The binder covers a patch of the target made mostly of loops, where a cluster of acidic side chains lies beside an exposed leucine, a tyrosine, an isoleucine and several polar residues. The target is the soluble scavenger receptor cysteine-rich domain-containing protein SSC5D, and the design is a minibinder of 93 residues.

Target sequence: MTTSITETGVLVGSTTRCSGRVEVFHSGQWGTVCDYDWDLSDAEVVCRQLGCREALSAPGDAHFGQGSGVIWLNNVLCGGTESTLMDCQHQGFGIHNCGHQDDAGVVCKHMCTNGKYN

Starting design: QGLSEEELKNLRPVTKEELRELAREGVEEAAKEHPELLNPKDPEEVVREKVKIFRKAQLRVFFKKYGNKGVMLPRPSEEYVKIMIEEAKKAIQ

Co-folded model of the target and the binder:
């Protein structure tokens, strides 16, 4: 990847690499994640997947702005130690009763020089 | 991992009775791991804060029982939060 985009995730709607709306790539399309049951354990997986530090929050209600198009994931259930968001259980791609006003995001601690906090 | 076309046609929400059973089971599942969650002295406000934990355990139970069967677990509403609180209070007894 020429960006920090893993095959399954990118953060949108923020000026930092380690915060934003979560979008995942599936079947040739980017889509969002619904905030139903979206919590810190899920955010931790996203933060780790993207090479960021620990998750600080898992905001819902489209905190980082509404996406458009497909909503891919709903009821994501991560234990917190998974390597990628796609390793967590969910309802199935595109299975939801959500709108984009429910788009989930994360806030991760930013990487700092020599491992020190920002 | 998605549902077939036929499963999508038959997609339905859990019934109210299924939801209440899932809520009870979610409380029980969470308490297996963390018995301290069931504190008889907790005021309702504290029990409400714990609903997120009970809901997460409920989701685990839901995937075991209804995964890939075209059944949806609805978003938490105030009605569903009240059901979770009721089941948590029963379990504290």
């Amino acid at each position: 990847m020429t960006t920090s985009i893993t095959e399954t995730g990118v953060l949108v709607g923020s000026t930092t690499r380690c915060s934003g709306r979560v979008e995942v790539f599936h079947s040739g399309q980017w889509g969002t994640v619904c905030d139903y049951d979206w919590d810190l354990s899920d955010a931790e997986v996203v933060c780790r997947q993207l090479g960021c530090r620990e998750a600080l929050s898992a905001p819902g209600d489209a905190h980082f702005g509404q996406g458009s198009g497909v909503i891919w994931l709903n009821n994501v259930l991560c234990g917190g130690t998974e390597s990628t968001l796609m390793d967590c259980q969910h309802q199935g791609f595109g299975i939801h009763n959500c709108g984009h006003q429910d788009d989930a995001g994360v806030v991760c601690k930013h990487m700092c020089t020599n491992g020190k906090y920002n | 991992q998605g549902l077939s076309e036929e499963e999508l046609k038959n997609l339905r929400p859990v019934t109210k009775e299924e939801l209440r059973e899932l809520a009870r089971e979610g409380v029980e599942e969470a308490a297996k791991e963390h018995p301290e969650l069931l504190n008889p002295k907790d005021p309702e406000e504290v029990v409400r804060e714990k609903v997120k934990i009970f809901r997460k355990a409920q989701l685990r139970v839901f995937f075991k029982k209804y995964g890939n069967k075209g059944v949806m677990l609805p978003r938490p509403s105030e009605e569903y939060v009240k059901i979770m609180i009721e089941e948590a209070k029963k379990a504290i007894q």

At the start, the binder's fourth helix supplies most of the interface. Its R55 and K56 form salt bridges with target D37 and D39 respectively, and its K56, L59, R60 and F63 gather around target L77. In the binder's loops, L3 and M72 rest against target I95, while R75 reaches target Y36 and D102.

All structures and changes in binding described here are computed by a model, and none is measured. Each trial makes its swaps in the running best, initially the starting design, and is judged against it.

In trial 1, what happens with F63→H and R75→M?

Prediction: The variant is a poorer predicted binder. In the starting design, binder F63 lies against target L77, Q89 and H90, while binder R75 hydrogen-bonds to target Y36 and pairs with D102. Histidine is more polar than phenylalanine and methionine has no charge, so either swap could be costly. The variant cannot be placed reliably on the target, leaving its new contacts unknown.

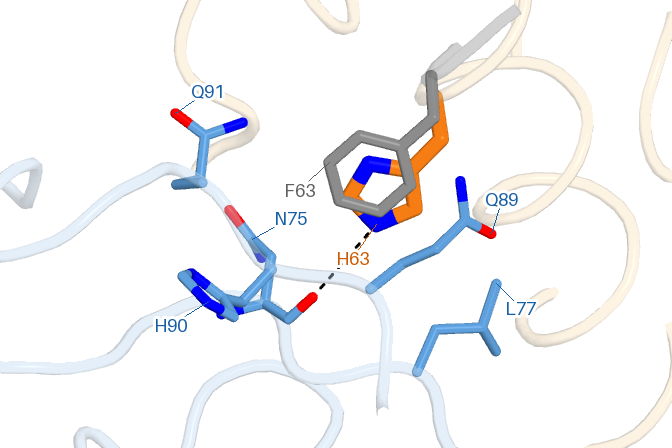
Binder F63→H near target L77, Q89 and H90, with the old side chain in gray, the new one in orange and target residues in blue. Each close-up shows one of several predicted models, with close polar atoms joined by dashes; only those that persist from model to model count as bonds in the text.

How do F63→P and L73→N fare in trial 2?

Prediction: They make a poorer predicted binder, with no dependable bound structure. Proline removes the ring that meets target L77 and may also distort the binder's helix. Binder L73 only brushes target N75 and Q91, so less contact is at stake there, though the swaps cannot be judged separately.

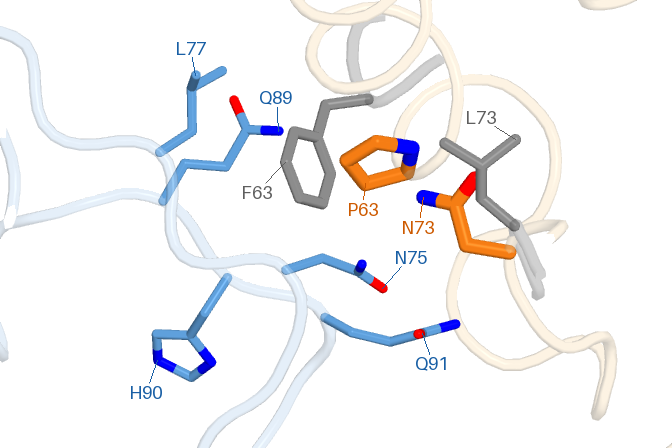
Binder F63→P and L73→N, shown with target N75, L77, Q89, H90 and Q91.

What comes of F63→S with V71→T in trial 3?

Prediction: A far poorer predicted binder results. Serine is probably too small and polar to cover target L77, Q89 and H90 as phenylalanine does. Threonine keeps roughly the shape of binder V71, which just grazes target Q91. How the variant would sit on the target is uncertain.

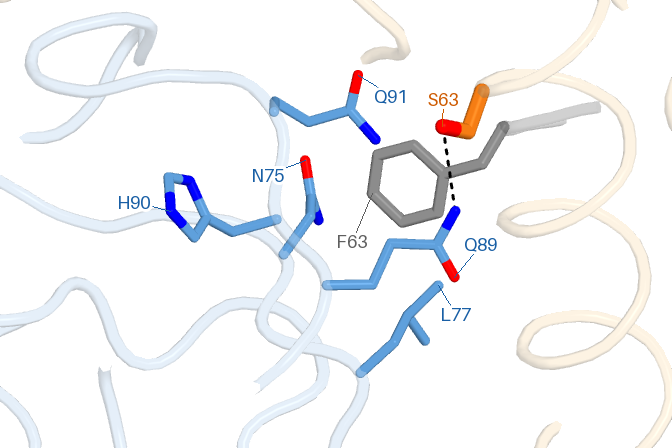
Binder F63→S beside target L77, Q89, H90 and Q91.

How does the design respond to F63→A and R75→P in trial 4?

Prediction: It becomes a much poorer predicted binder, and its placement is unclear. Alanine suits a helix but leaves only a methyl group where the ring meets target L77. Proline stiffens the binder's loop and cannot reproduce arginine's hydrogen bond to target Y36 or its salt bridge to D102.

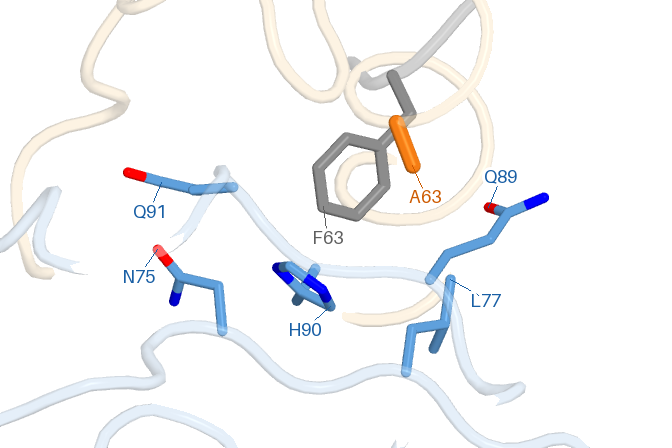
The binder's F63→A swap, with target L77, Q89 and H90.

What do F62→L, F63→D and R75→K do in trial 5?

Prediction: Together they give a poorer predicted binder. Lysine preserves the charge facing target D102, and binder F62 has only a glancing contact with target Q91 to lose. Aspartate at 63 is the sharpest chemical change, putting a negative charge where a ring covers target L77. It is a plausible cause, but there is no trustworthy structure of the complex to check.

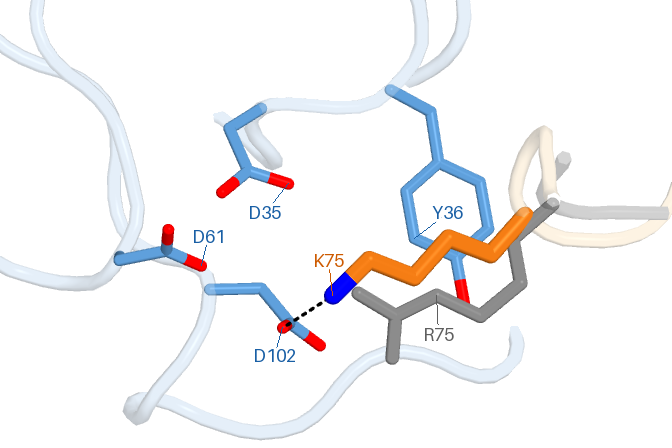
Binder R75→K near target D35, Y36, D61 and D102.

Where does trial 6 lead, with K56→N and F63→S?

Prediction: This is a far poorer predicted binder, with no settled position on the target. Binder K56 normally lies along target D39 and L77, forming a salt bridge with D39 and a hydrogen bond with S41. Short, neutral asparagine cannot supply that bridge, and the ring at binder position 63 goes at the same time.

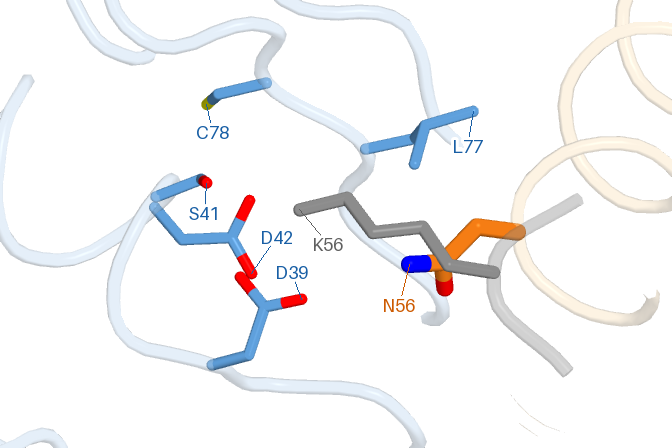
Binder K56→N, shown with target D39, S41, D42 and L77.

What is the effect of R55→Y and R75→M in trial 7?

Prediction: The pair yields a poorer predicted binder. Each swap removes an arginine that pairs with a target aspartate, D37 for binder R55 and D102 for binder R75. The new contacts are unresolved, but losing positive charge opposite an acidic surface is a reasonable explanation.

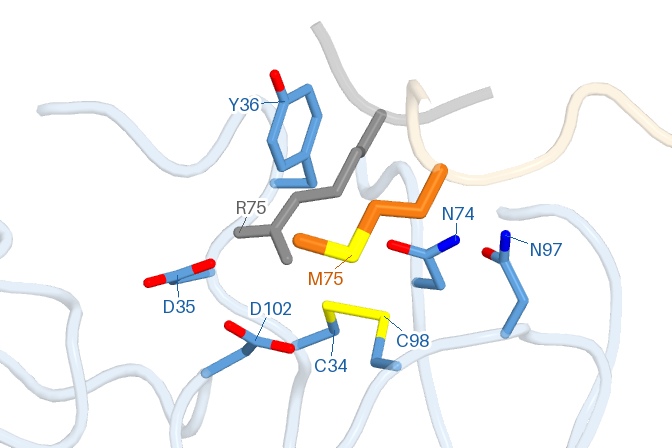
Binder R75→M among target Y36, N74, N97 and D102.

How do L59→F and R75→E turn out in trial 8?

Prediction: The design is a much poorer predicted binder and cannot be positioned with confidence. Binder L59 fits against target D37, N75 and L77, where a rigid ring may be too bulky. Glutamate at 75 reverses the charge facing target D102 and could repel it. The starting design remains the running best.

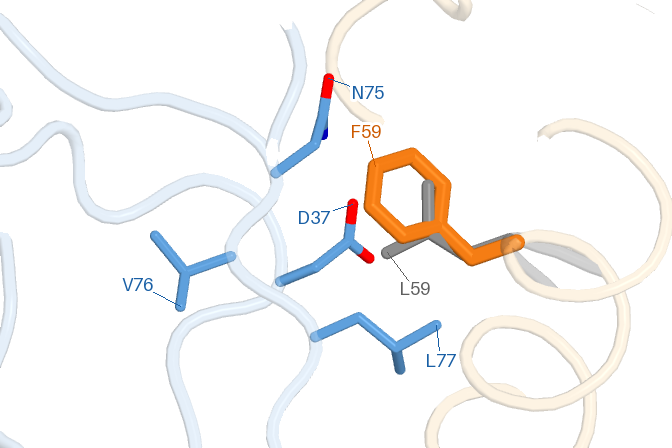
Binder L59→F near target D37, N75, V76 and L77, with the variant overlaid on the earlier design's pose.

What follows from L19→Q and L73→F in trial 9?

Prediction: The variant is a far better predicted binder and becomes the running best, carrying both swaps forward. Where binder L73 merely skims the surface, F73 settles against target N75, and its backbone hydrogen-bonds to target Q91 and N97. Binder K56 also gains a salt bridge with target D42 and hydrogen bonds to the backbone of target D37 and V76.

The larger ring may seat the loop in a way that helps the helix fit too. Binder position 19, in the second helix, has no lasting target contact before or after, though an indirect contribution cannot be excluded.

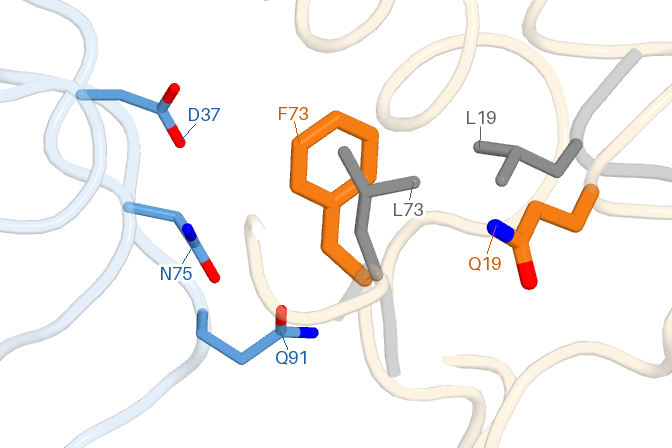
Binder L73→F and L19→Q, shown with target D37, N75 and Q91.

In trial 10, what do R60→Y and V71→S bring?

Prediction: They produce a poorer predicted binder. Binder Y60 rests on target L77 as the arginine does, and binder S71 keeps the backbone hydrogen bond to target Q91. These contacts do not explain the decline.

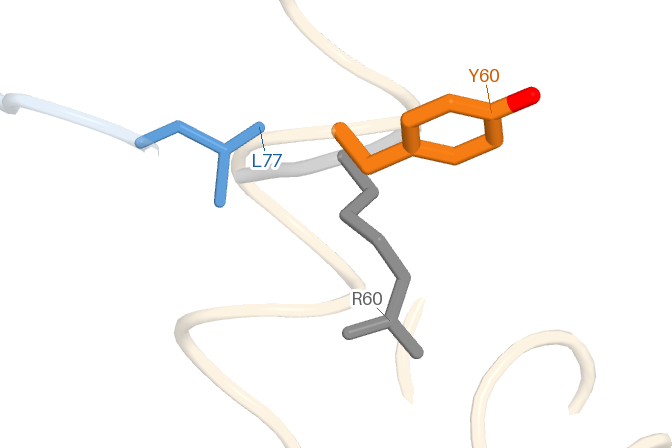
Binder R60→Y beside target L77.

How does trial 11 go, with R60→I and F63→T?

Prediction: It gives a far poorer predicted binder. Both binder positions lose their hold on target L77: I60 only grazes target Q89, and T63 makes no consistent contact. The binder shifts, and its K56 loses the salt bridges to target D39 and D42. New contacts, such as binder L8 against target H96, evidently do not compensate. The shorter, branched side chains may be unable to keep the helix in place.

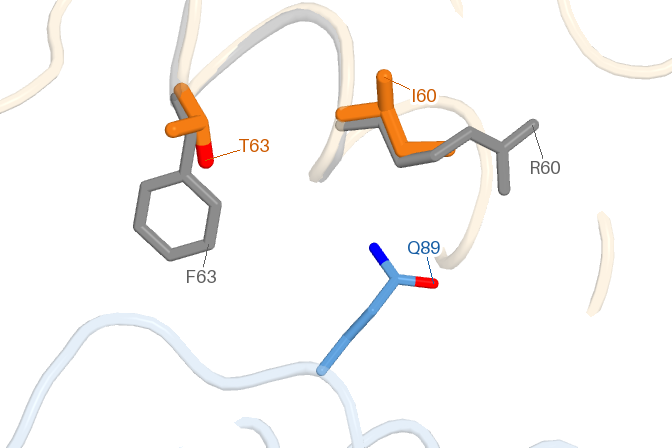
Binder F63→T and R60→I near target Q89, with the old binder overlaid on the new pose.

What happens when trial 12 combines Q1→E with R55→Y?

Prediction: The result is a much poorer predicted binder, without a reliable bound arrangement. Binder Q1 has no regular target contact in the running best, whereas binder R55 forms a salt bridge with target D37. Losing that bridge is the likelier cause, in keeping with trial 7, although R55→Y is not tested alone.

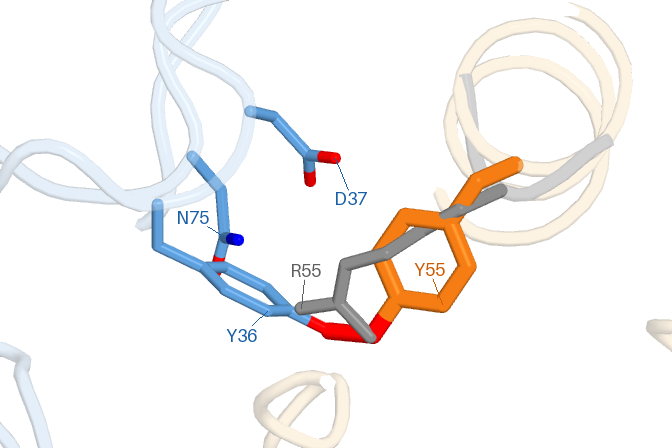
Binder R55→Y, shown with target Y36, D37 and N75.

What do Q1→V, L59→Y and R75→L amount to in trial 13?

Prediction: They make a far poorer predicted binder, whose contacts cannot be assigned. Tyrosine may crowd the space that binder L59 fills beside target N75. Leucine at 75 cannot make arginine's side-chain hydrogen bond to target Y36. As in trial 8, a ring at 59 arrives together with the loss of binder R75, so their effects remain entangled.

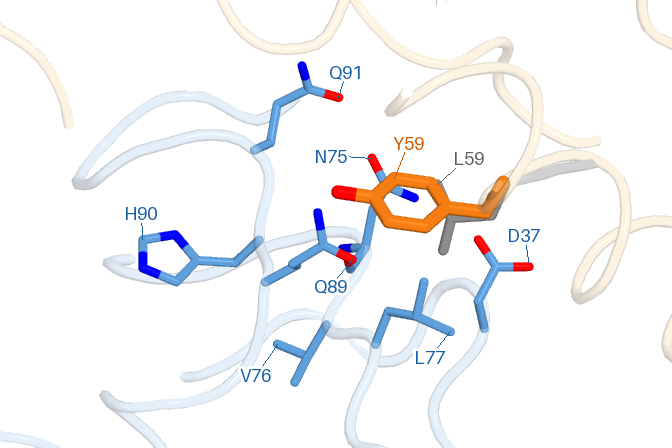
Binder L59→Y near target D37, N75, V76 and L77, with the variant superimposed on the earlier design's pose.

How do V71→L and F73→P affect the design in trial 14?

Prediction: It ends up a poorer predicted binder. Binder L71 retains the backbone hydrogen bond to target Q91, but binder P73 makes only faint contact with target N75 and Q91. Proline lacks both an aromatic ring and a backbone NH, which may explain the lost packing and hydrogen bonds at 73. Binder K56 also gives up the contacts it gains in trial 9.

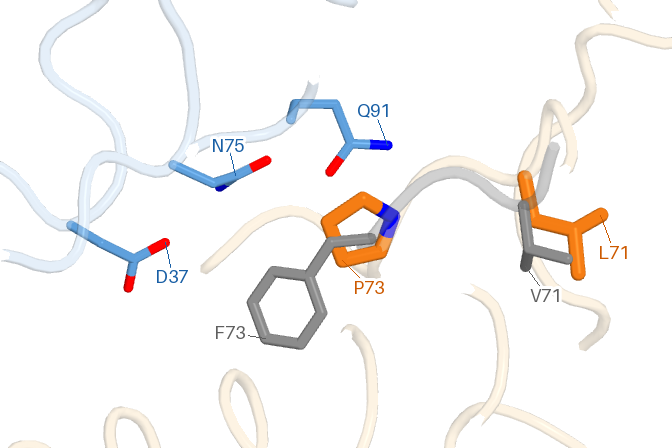
Binder F73→P and V71→L beside target D37, N75 and Q91.

What is the outcome of F62→N and F73→Y in trial 15?

Prediction: This variant is a far poorer predicted binder. Binder N62 loses the light touch on target Q91. Binder Y73 lies against target Q91 instead of N75, without the backbone hydrogen bonds of F73, and binder K56 no longer bonds to the target backbone. Binder R75 regains its salt bridge with target D102, but that is not enough. Tyrosine's hydroxyl may fit badly here, though the swap at 62 could also unsettle the binder.

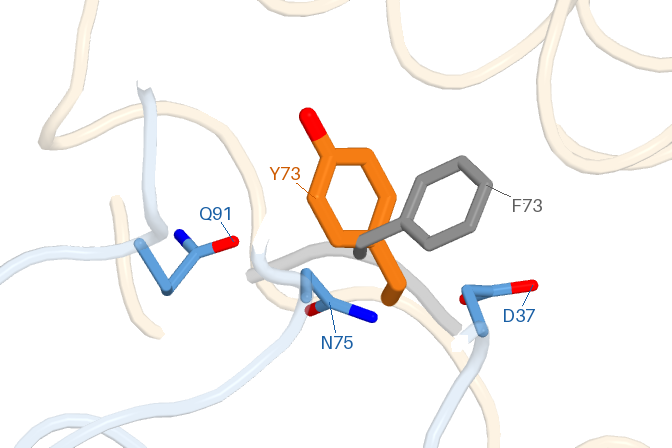
Binder F73→Y, shown with target D37, N75 and Q91.

How do N10→G and L11→V fare in trial 16?

Prediction: They give a better predicted binder, and both pass into the running best. Binder position 10 has no persistent target contact with either residue, and binder V11 meets target I95 just as leucine does. Elsewhere, binder M72 gains packing against target Q91. A flexible glycine and a smaller neighbour might let the nearby loops settle differently, but the contacts offer only a partial explanation.

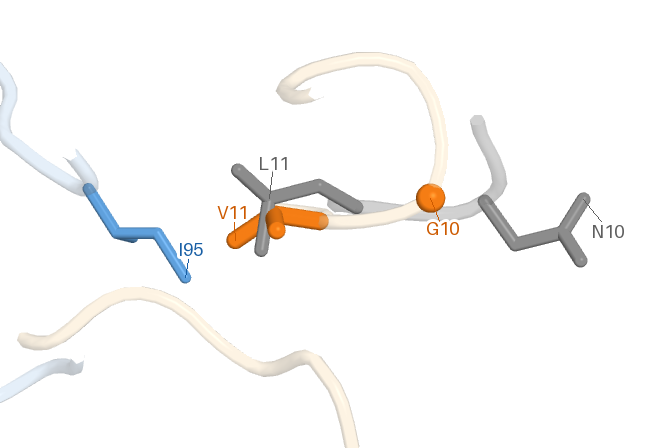
Binder L11→V and N10→G, shown with target I95.

What comes of G2→H, P40→A and E45→A in trial 17?

Prediction: The design is a better predicted binder and takes over as the running best with all three swaps. Binder G2 has a backbone hydrogen bond to target H96, which H2 only brushes, and binder positions 40 and 45 have no steady partner on the target before or after. Binder F62 now packs against target Q91. The contacts at the swapped positions do not account for the gain, though removing a negative charge might suit this acidic target.

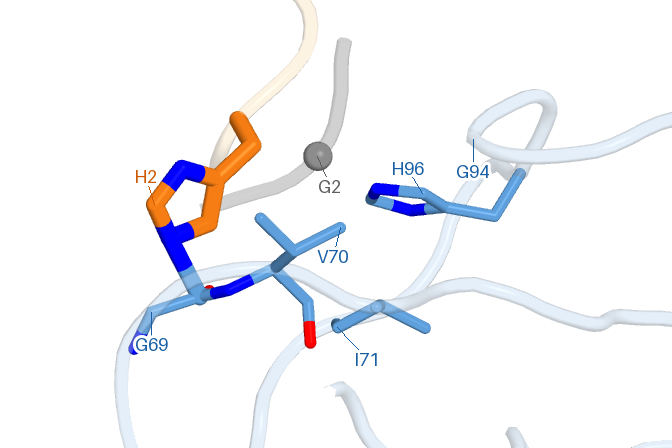
Binder G2→H near target I71, G94 and H96.

In trial 18, what happens with K56→F and F73→E?

Prediction: A much poorer predicted binder emerges, with no convincing placement. Phenylalanine cannot replace the salt bridges from binder K56 to target D39 and D42, or its hydrogen bonds to the target backbone. Glutamate at 73 removes the ring against target N75 and adds negative charge near an acidic patch. Either swap could account for the loss.

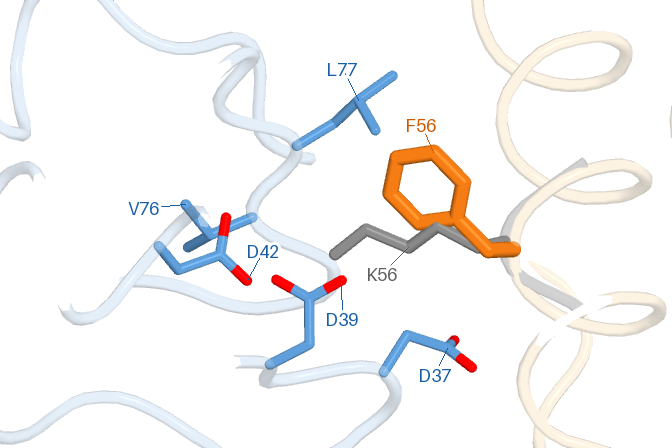
Binder K56→F near target D37, D39, D42 and L77, with the variant overlaid on the earlier design's pose.

What do H2→E and L59→K do in trial 19?

Prediction: They leave the design a poorer predicted binder. Binder E2 loses the slight contact with target H96. Binder K59 keeps target N75, adds packing against D37 and L77, and forms a salt bridge with D37. However, binder K56 loses its hydrogen bond to the backbone of target D37, its packing on D39 and its bridge to D42, while gaining a hydrogen bond to S41. The neighbouring lysines may compete for the same acidic patch.

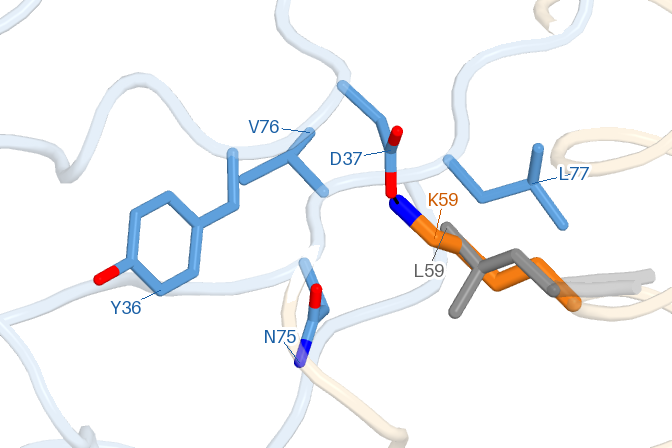
Binder L59→K among target Y36, D37, N75 and L77.

Which design is the best overall?

The design from trial 17 leads, and it is a far better predicted binder than the start, with a confidently modelled interface. It carries G2→H, N10→G, L11→V, L19→Q, P40→A, E45→A and L73→F.

Final design: QHLSEEELKGVRPVTKEEQRELAREGVEEAAKEHPELLNAKDPEAVVREKVKIFRKAQLRVFFKKYGNKGVMFPRPSEEYVKIMIEEAKKAIQ

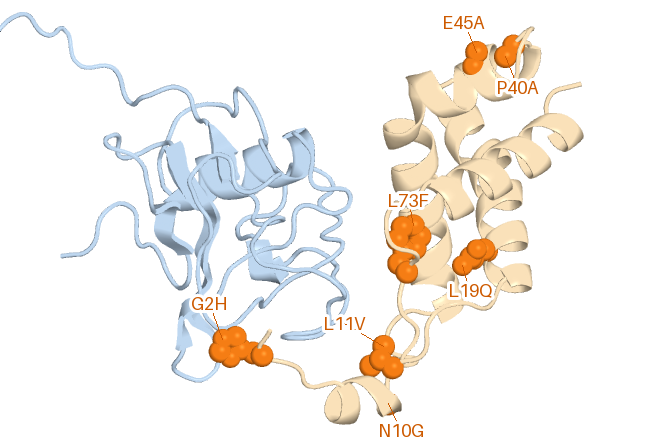
The whole final complex, with the target in pale blue, the binder in pale orange and the side chains that differ from the start as orange spheres.

What does this target want from a binder?

The predictions favor a helix that offers positive charge beside nonpolar bulk. Binder R55 pairs with target D37, while binder K56 reaches target D39, D42 and the nearby backbone. On the same helix, they favor leucine at 59 against target N75, a long arginine at 60 along target L77, and phenylalanines at 62 and 63, the first against target Q91 and the second over L77, Q89 and H90.

In the following loop, the favored design has phenylalanine at 73 against target N75, with the backbone of binder positions 71 and 73 hydrogen-bonded to target Q91. Binder R75 and P76 cover target Y36, and the arginine also bonds to the backbone of target N97. Nonpolar side chains at binder positions 3, 11 and 72 gather on target I95.

The predictions disfavor variants that replace binder R55, K56 or R75, remove the phenylalanine at 63 or 73, or put a ring or a lysine at 59. Because every trial combines swaps, these preferences are inferences about individual positions. They also suggest judging a swap across the whole interface, since a new salt bridge in one place can come with lost contacts in another.